# A nanobody against PTS sugar transporter subunit IIB

The target is PTS sugar transporter subunit IIB from Enterobacteriaceae.

Target sequence: MAILNLIRIDERLIHGQIVTSWVAKSRANTIVIADDEVYQDELQCDLLSMVTPPDIELKIKSVADAAAYINSPENSHVLLLVKTPGVVNSLIDHGVKLDDINVGNMGSKSNRTKYATTLWLTDEERNDFNKLLLLGKRVHLQVLPTDSAIELSQLLRK

Starting nanobody, numbered sequentially along the chain: QVQLVESGGGSVQAGGSLRLSCAASGSTSRISATGWYRQAPGKQRELVAAILRDGDIGYADFVKGRFTISRDNAKNTVYLQMNSLKPEDTAVYYCKAGQNPYRNDFEYSNYWGQGTQVTVSS

Structure prediction before any mutation:
């Protein structure tokens, strides 16, 4: 059975030592990326493959196909990467069972409000996180495994 | 439609430097990523470096630290600065751009330049 060891929201998906650290922490042997735009973009897929550690299997899929893979009888330990909380909600709508969600860097943009140094959100993104919290999911901001995890419920009270 | 024109290739001694340019024209506002590939004789084409629309950059392990990709948005041009060149860097270097779909048509478009020869002699 495919086992979802960790789901992480990171708008950069696979980058530098951050991905290596989270692969090690989660003990994953497979990275699954769920993104309806990236899986069609040959150059982005080539880049993601190039920066993935060589001993880790990479699967880049549409949201629907990623959900099907997670629920499949595959014998894998999965680190699931997505860019947005909206994709996490969509995965749940497609039948993925998950309880804990890691949030990485979501940086400053003109239409985002600051909730923490590495957490800037639009109103839509805030609403998507609130949906997850209302479903009883544990949502934690933690950029590196060595950082203290901060519950998003505490940050979103603003 | 996007057209890509590479320049800056040539012959150089080992340890030397070259700067490749990839000038894009046409419908460039929809380019999602630009990258440099290379193909040595008898080998498969391989990704060297890429820069995404949002500025994220990736390098192949074999060139990290020696090559730098950058972008000048005003000129619609992506550069590959190649330093400390080695004979094994000899290849045809190709620019590639991917373009996001902006309509109900979800097909991605990929555009290639003509290639520019880089020759590094020992």
């Amino acid at each position: 059975m495919a086992i979802l060891n960790l789901i992480r929201i990171d708008e950069r998906l696979i980058h530098g030592q951050i991905v290596t650290s989270w692969v090690a922490k989660s003990r994953a042997n497979t990275i699954v990326i769920a993104d309806d735009e990236v899986y069609q973009d040959e150059l982005q897929c080539d880049l993601l493959s190039m920066v993935t550690p060589p001993d880790i299997e990479l699967k880049i899929k549409s949201v629907a196909d990623a959900a099907a893979y997670i629920n499949s009888p595959e014998n894998s330990h999965v680190l699931l990467l997505v860019k947005t909380p909206g994709v996490v909600n969509s995965l749940i709508d497609h039948g993925v069972k998950l309880d804990d969600i890691n949030v990485g860097n979501m940086g400053s943009k003109s239409n985002r409000t600051k909730y923490a140094t590495t957490l800037w959100l639009t109103d839509e993104e805030r609403n998507d996180f609130n949906k997850l919290l209302l479903l009883g999911k544990r949502v934690h901001l933690q950029v590196l495994p060595t950082d203290s995890a901060i519950e998003l419920s505490q940050l979103l009270r603003k | 439609q996007v057209q890509l024109v590479e320049s800056g290739g040539g012959s150089v001694q080992a340890g030397g430097s070259l700067r490749l340019s990839c000038a894009a024209s046409g419908s460039t506002s929809r380019i999602s990523a630009t990258g440099w590939y290379r193909q040595a004789p008898g080998k498969q084409r391989e990704l060297v470096a890429a820069i995404l629309r949002d500025g994220d950059i990736g390098y192949a392990d074999f060139v990290k630290g020696r090559f730098t990709i950058s972008r000048d948005n005003a000129k619609n041009t992506v550069y590959l600065q190649m330093n400390s060149l080695k004979p094994e860097d000899t290849a045809v270097y190709y620019c590639k751009a991917g373009q996001n779909p902006y309509r109900n048509d979800f097909e991605y478009s990929n555009y290639w330049g003509q290639g520019t020869q880089v020759t590094v002699s020992s």

All structures here are computed, and so is every verdict on whether an edit strengthens, weakens or preserves binding; none is measured.

## Around target Leu43

The first mutant has proline in place of Ala33 in CDR1 and arginine in place of Gly98 in CDR3. Predicted binding is greatly reduced relative to the parent sequence, meaning the best design so far. Ala33 packs against target Leu43 and Gly98 grazes it, but the mutant has no reliable pose. Proline may distort the backbone, or arginine may be too large.

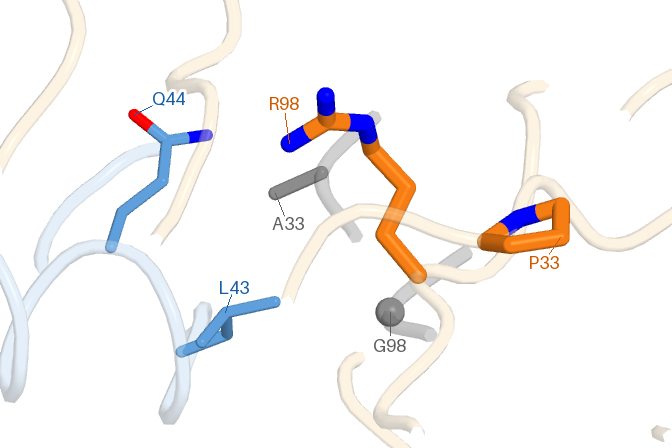
Arg98 and Pro33 overlaid on the parent pose near target Leu43 and Gln44, with old side chains gray, new ones orange and target residues blue. Here and below, any dashes link polar atoms that lie close in one sampled model; the text follows the consensus of the predictions, so the two can differ.

Proline in place of Gly35 in CDR1, with threonine in place of Asn110 in CDR3, is predicted to be strongly deleterious. The original residues lightly touch target Leu43 and Glu42, respectively. The mutant cannot be placed with confidence, possibly because proline removes a backbone hydrogen-bond donor and restricts the chain.

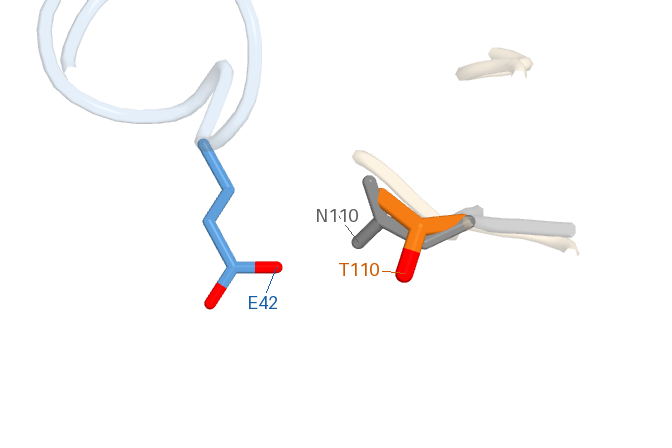
Thr110 overlaid on the parent pose, with target Glu42.

With proline in place of Ala33 and tyrosine in place of Leu52 in CDR2, predicted binding is sharply reduced. The parent's Ala33 and Leu52 lie against target Leu43 and Leu47, and no dependable pose emerges without them. Both edits alter hydrophobic contacts, so either could be responsible.

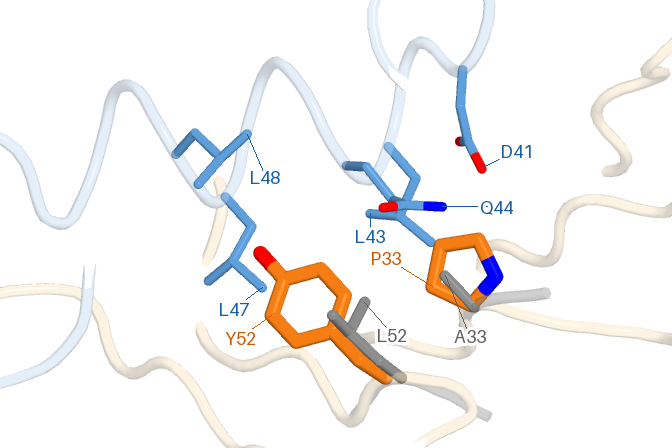
Tyr52 and Pro33 overlaid on the parent pose, with target Asp41, Leu43, Gln44, Leu47 and Leu48.

## CDR3 and the target's polar edge

Two CDR3 edits, threonine in place of Asp105 and alanine in place of Phe106, are together predicted to be beneficial. Position 105 has no stable contact before or after, and position 106 only brushes target Gln40 in both. Binder Asn110 now packs against target Glu42. Removing a negative charge near an acidic surface may help, as may a change in loop shape, but the contacts do not settle this. The mutant becomes the parent sequence.

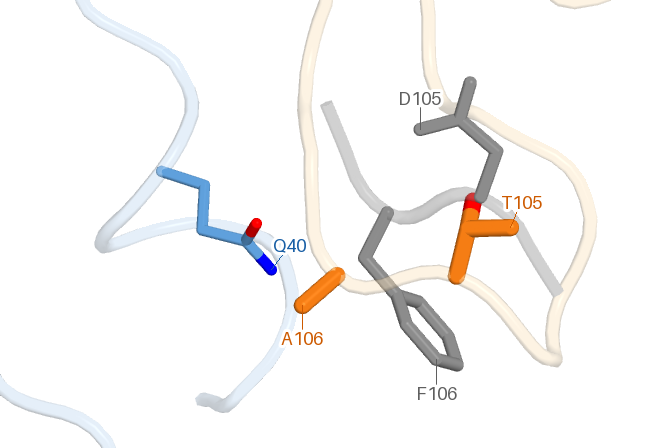
Ala106 and Thr105, with target Gln40.

Next come tyrosine in place of Ala50 in CDR2 and phenylalanine in place of Tyr108 in CDR3. Predicted binding is much reduced, and the nanobody adopts a different pose. Ala50 only skims target Leu43 and Leu47, whereas Tyr50 presses against target Leu47 and Met50. Position 108 leaves target Gln40 and Asp41 for Cys45, Ser49, Leu58 and Ile60. Added bulk at 50 or the lost hydroxyl at 108 may disfavor the original arrangement.

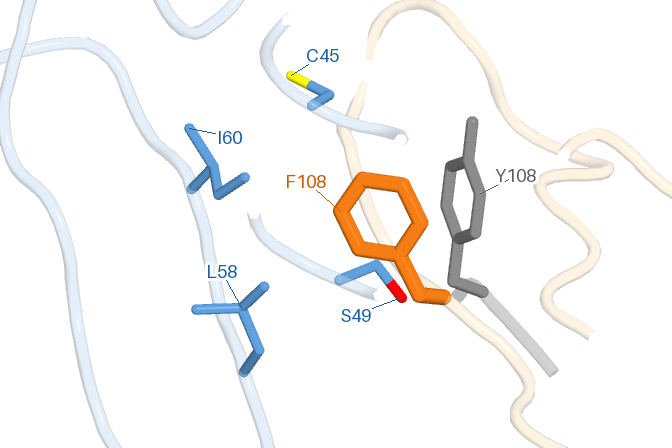
Phe108 with target Cys45, Ser49, Leu58 and Ile60, the old binder overlaid on the new pose.

Tyrosine in place of Ala33, combined with asparagine in place of Glu107 in CDR3, is predicted to be highly deleterious. Glu107 has only marginal contact with target Gln40, while Ala33 sits against target Leu43. The mutant's pose is uncertain; one plausible reading is that a ring does not fit where a methyl group does.

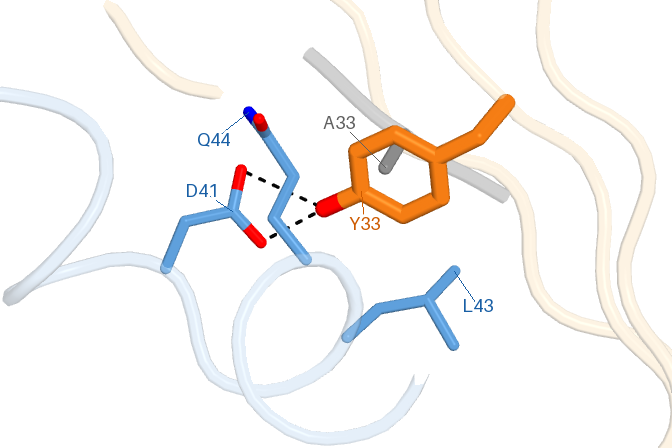
Tyr33, with target Asp41, Leu43 and Gln44.

For asparagine in place of Asp54 in CDR2 and histidine in place of Asn110, predicted binding is greatly reduced. Asp54 makes no lasting contact, but Asn110 rests against target Glu42. No reliable pose is found. Position 110 is the likelier suspect, although neither this edit nor the earlier threonine is tested alone.

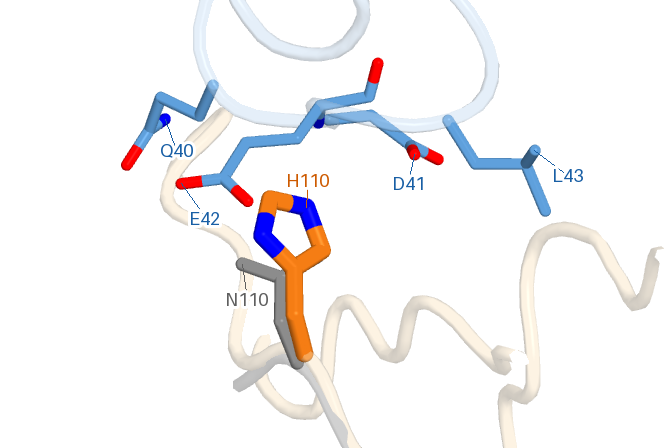
His110 overlaid on the parent pose, with target Gln40, Asp41, Glu42 and Leu43.

## The CDR loops along target residues 37 to 50

Lysine in place of Gly35, with methionine in place of Tyr59 in CDR2, is predicted to be strongly deleterious. The original residues make faint contact with target Leu43 and Met50, respectively, and the mutant has no trustworthy pose. A glycine may touch little and still matter, because it leaves room for the target.

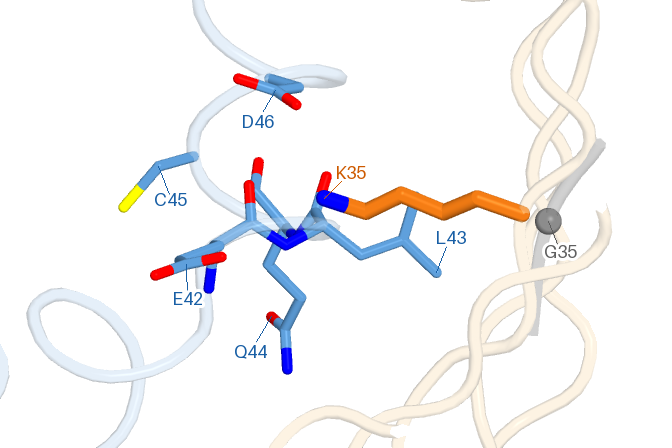
Lys35 overlaid on the parent pose, with target Glu42, Leu43, Gln44, Cys45 and Asp46.

Within CDR1, lysine in place of Thr34 and leucine in place of Gly35 leave predicted binding sharply reduced. Both parent residues graze target Leu43, and the mutant cannot be positioned confidently. Leucine suits that neighbor chemically, so the trouble may be lack of space, or the charge and length of Lys34.

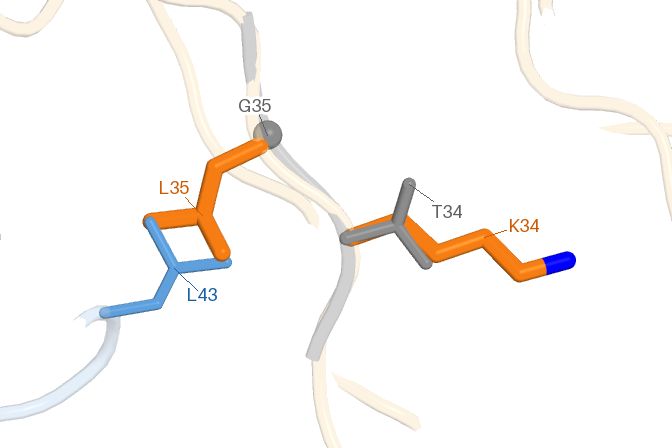
Leu35 and Lys34 overlaid on the parent pose, with target Leu43.

With glycine in place of Arg30 in CDR1 and histidine in place of Tyr108, predicted binding is improved. Position 30 has no steady contact in either form. His108 keeps the tyrosine's packing against target Gln40 and Asp41, adds packing against Glu37, and hydrogen bonds to the Glu37 backbone. Binder Asn110 also gains hydrogen bonds to the backbones of target Gln40 and Glu42. A smaller polar ring seems to suit this edge, though Gly30 may contribute. Both edits enter the parent sequence.

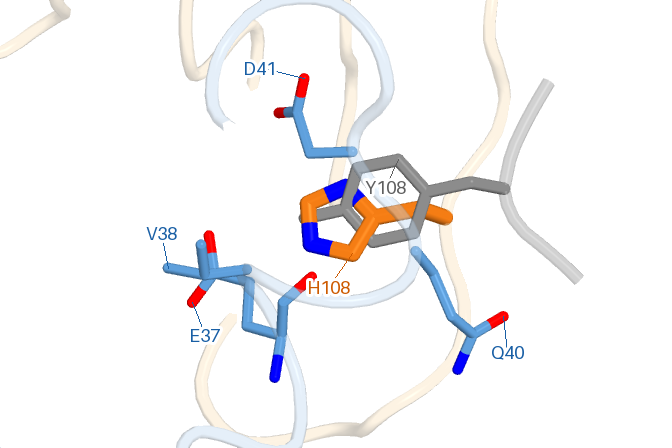
His108, with target Glu37, Val38, Gln40 and Asp41.

In CDR2, asparagine in place of Leu52 and glycine in place of Tyr59 are predicted to be severely deleterious. Leu52 packs against target Gln44 and Leu47, but Asn52 keeps only the latter; position 59 still just touches target Met50. Binder Lys96 gains contact with target Leu43, while binder Tyr37, Leu47 and Ala50 lose their packing against target Asp46, Leu47 and Leu43, respectively. A polar amide probably covers the hydrophobic patch poorly, and Gly59 may loosen its own strand.

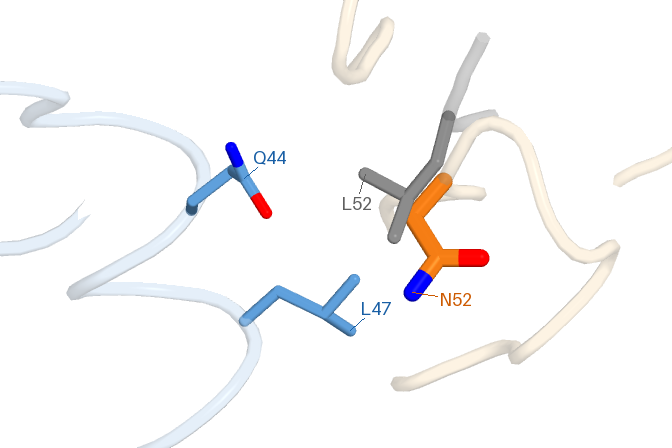
Asn52, with target Gln44 and Leu47.

Leucine in place of Gly58 and proline in place of Tyr59, both in CDR2, leave predicted binding greatly reduced. Gly58 skims target Leu47 and Met50, and Tyr59 skims the same methionine. The mutant yields no dependable pose, perhaps through crowding at 58 or backbone strain at 59.

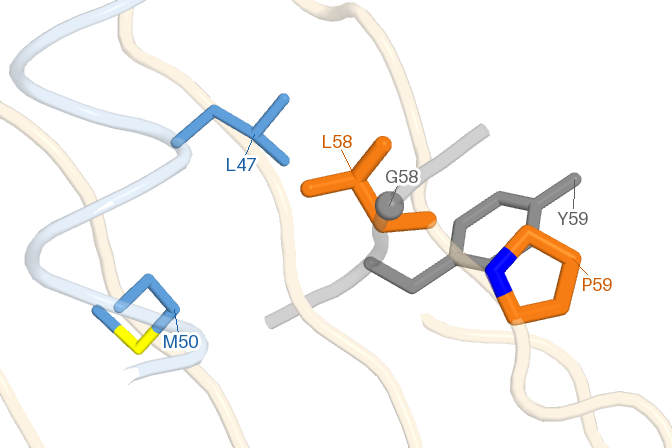
Leu58 and Pro59, with target Leu47 and Met50.

## Near target Glu37, Asp41 and Leu43

The next mutant has phenylalanine in place of Thr34 and lysine in place of Asn100 in CDR3. Predicted binding is reduced. Asn100 only brushes target Glu37, whereas Lys100 packs against it and forms a salt bridge. Position 34 still grazes target Leu43, on which binder Lys96 gains packing and binder Ala50 loses it. Binder Asn110 also loses its hydrogen bonds to the target backbone. The new salt bridge apparently does not offset the other changes.

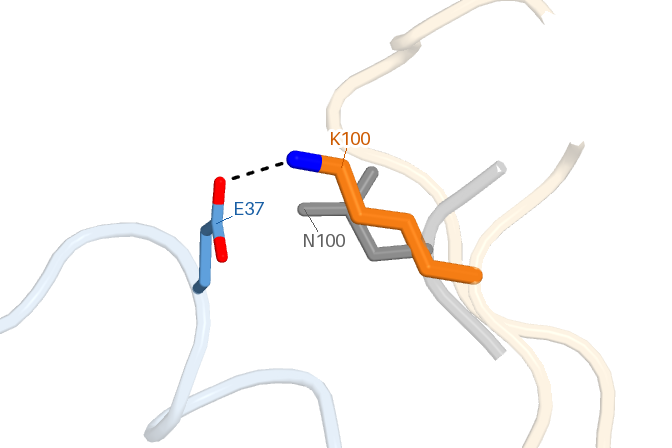
Lys100, with target Glu37.

Serine in place of Arg53 in CDR2, together with serine in place of Gly98, is predicted to be beneficial. Position 53 has no stable contact either way. Gly98 scarcely reaches target Asp41, but Ser98 hydrogen bonds to it, and binder Ala60 gains packing against target Met50. Binder Ala50 loses its packing against target Leu43, and Asn110 and the Ala106 backbone lose hydrogen bonds to target Gln40. A short hydroxyl side chain may fit where the earlier arginine is too long, though Ser53 could share the credit. This mutant is now the parent sequence.

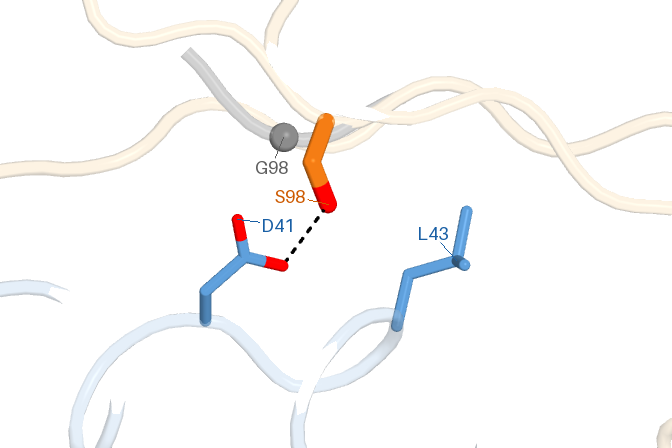
Ser98, with target Asp41 and Leu43.

With glutamine in place of Gly35 and methionine in place of Leu52, predicted binding is sharply reduced. In the parent, Gly35 lightly touches target Leu43 and Leu52 lies against target Gln44 and Leu47; the mutant has no reliable pose. Methionine is a mild substitute for leucine, so suspicion falls more on position 35, where proline, lysine and leucine accompany the same result.

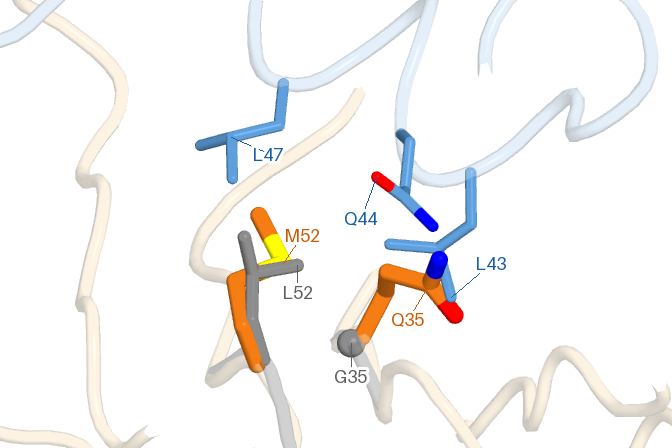
Met52 and Gln35 overlaid on the parent pose, with target Leu43, Gln44 and Leu47.

Leucine in place of Asn100 and arginine in place of Pro101, in CDR3, are predicted to be neutral. Neither original residue has a steady contact in this parent. Leu100 just reaches target Glu37, Arg101 stays clear, and binder Ala106 gains packing against Glu37. These peripheral contacts seem to add little, and the parent sequence is kept.

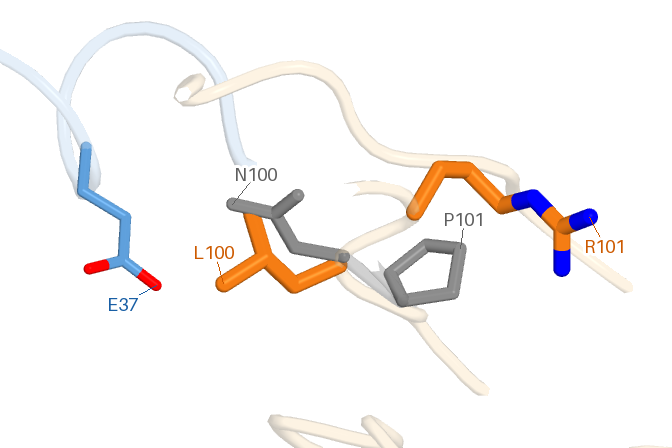
Leu100 and Arg101, with target Glu37.

For valine in place of Asn104 and tyrosine in place of Ser109, also in CDR3, predicted binding is essentially unchanged. Neither position holds a contact with the target before or after, which probably explains the tolerance. These edits are not carried forward.

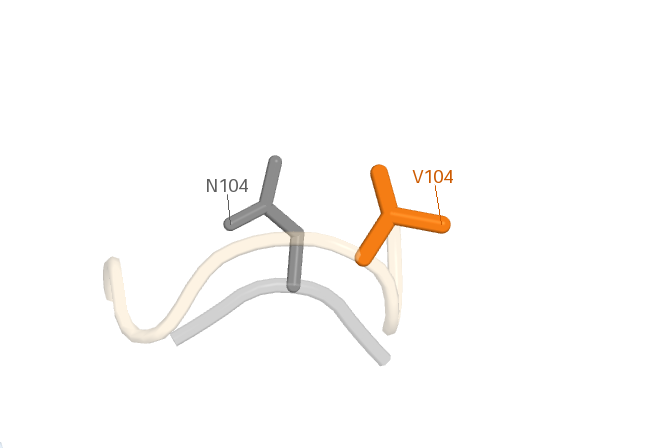
Val104, with no target residue close enough to be drawn.

Tyrosine in place of Ala33, paired with asparagine in place of Ala106, is predicted to be strongly deleterious. Ala33 packs against target Leu43, while Ala106 only brushes target Gln40. Again the mutant cannot be placed with confidence. Tyr33 gives this result with two different partner edits, which suggests that position 33 has little room.

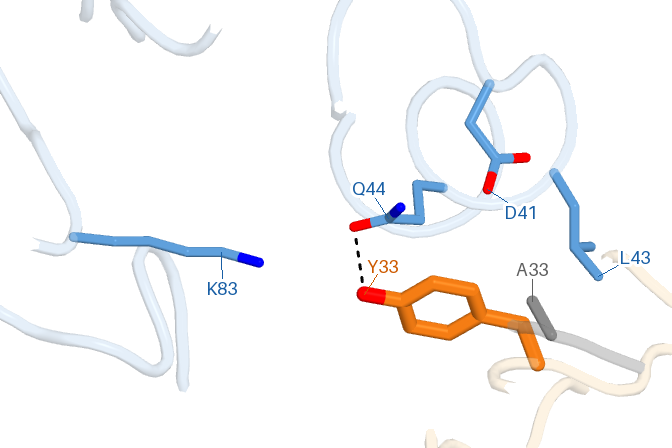
Tyr33, with target Asp41, Leu43, Gln44 and Lys83.

## What the target wants from a binder

The best design carries Gly30, Ser53, Ser98, Thr105, Ala106 and His108. Its predicted binding is greatly improved over the starting nanobody, and its interface is modelled with confidence.

Final sequence: QVQLVESGGGSVQAGGSLRLSCAASGSTSGISATGWYRQAPGKQRELVAAILSDGDIGYADFVKGRFTISRDNAKNTVYLQMNSLKPEDTAVYYCKASQNPYRNTAEHSNYWGQGTQVTVSS

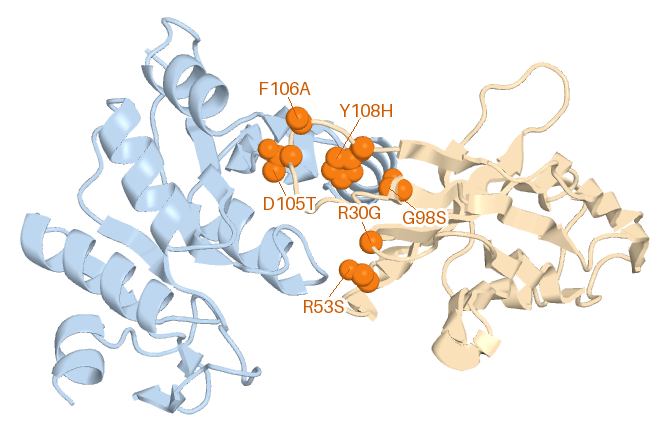
The whole final complex, with the target pale blue, the binder pale orange and side chains that differ from the start as orange spheres.

The predictions favor compact hydrophobic side chains against the helical patch of target Leu43, Leu47 and Met50. Binder Ala33 meets Leu43, binder Ala50 and Leu52 meet target Leu47, and binder Ala60 meets Met50. The binder's own framework Leu47 spans target Asp46, Leu47 and Met50.

Around that patch, the models favor polar partners for the target's charges. Binder Ser32 and Ser98 hydrogen bond to Asp41, and binder Tyr37 to Asp46. Binder Lys96 forms a salt bridge with Glu42, and binder Asp56 with Arg12. In the final model, binder His108 packs against Asp41 and binder Thr105 against Asp36 and Glu37. Of these polar positions, only 98, 105 and 108 are varied, so the others rest on modelled contacts alone.

The predictions argue for keeping Ala33, Gly35 and Leu52, and against proline or added bulk at binder positions 33 to 35, 50 and 58. Mutants that replace Tyr59 or Asn110 also fare poorly, whereas positions 101, 104 and 109 appear tolerant. Because every mutant carries two edits, these preferences are inferences from pairs.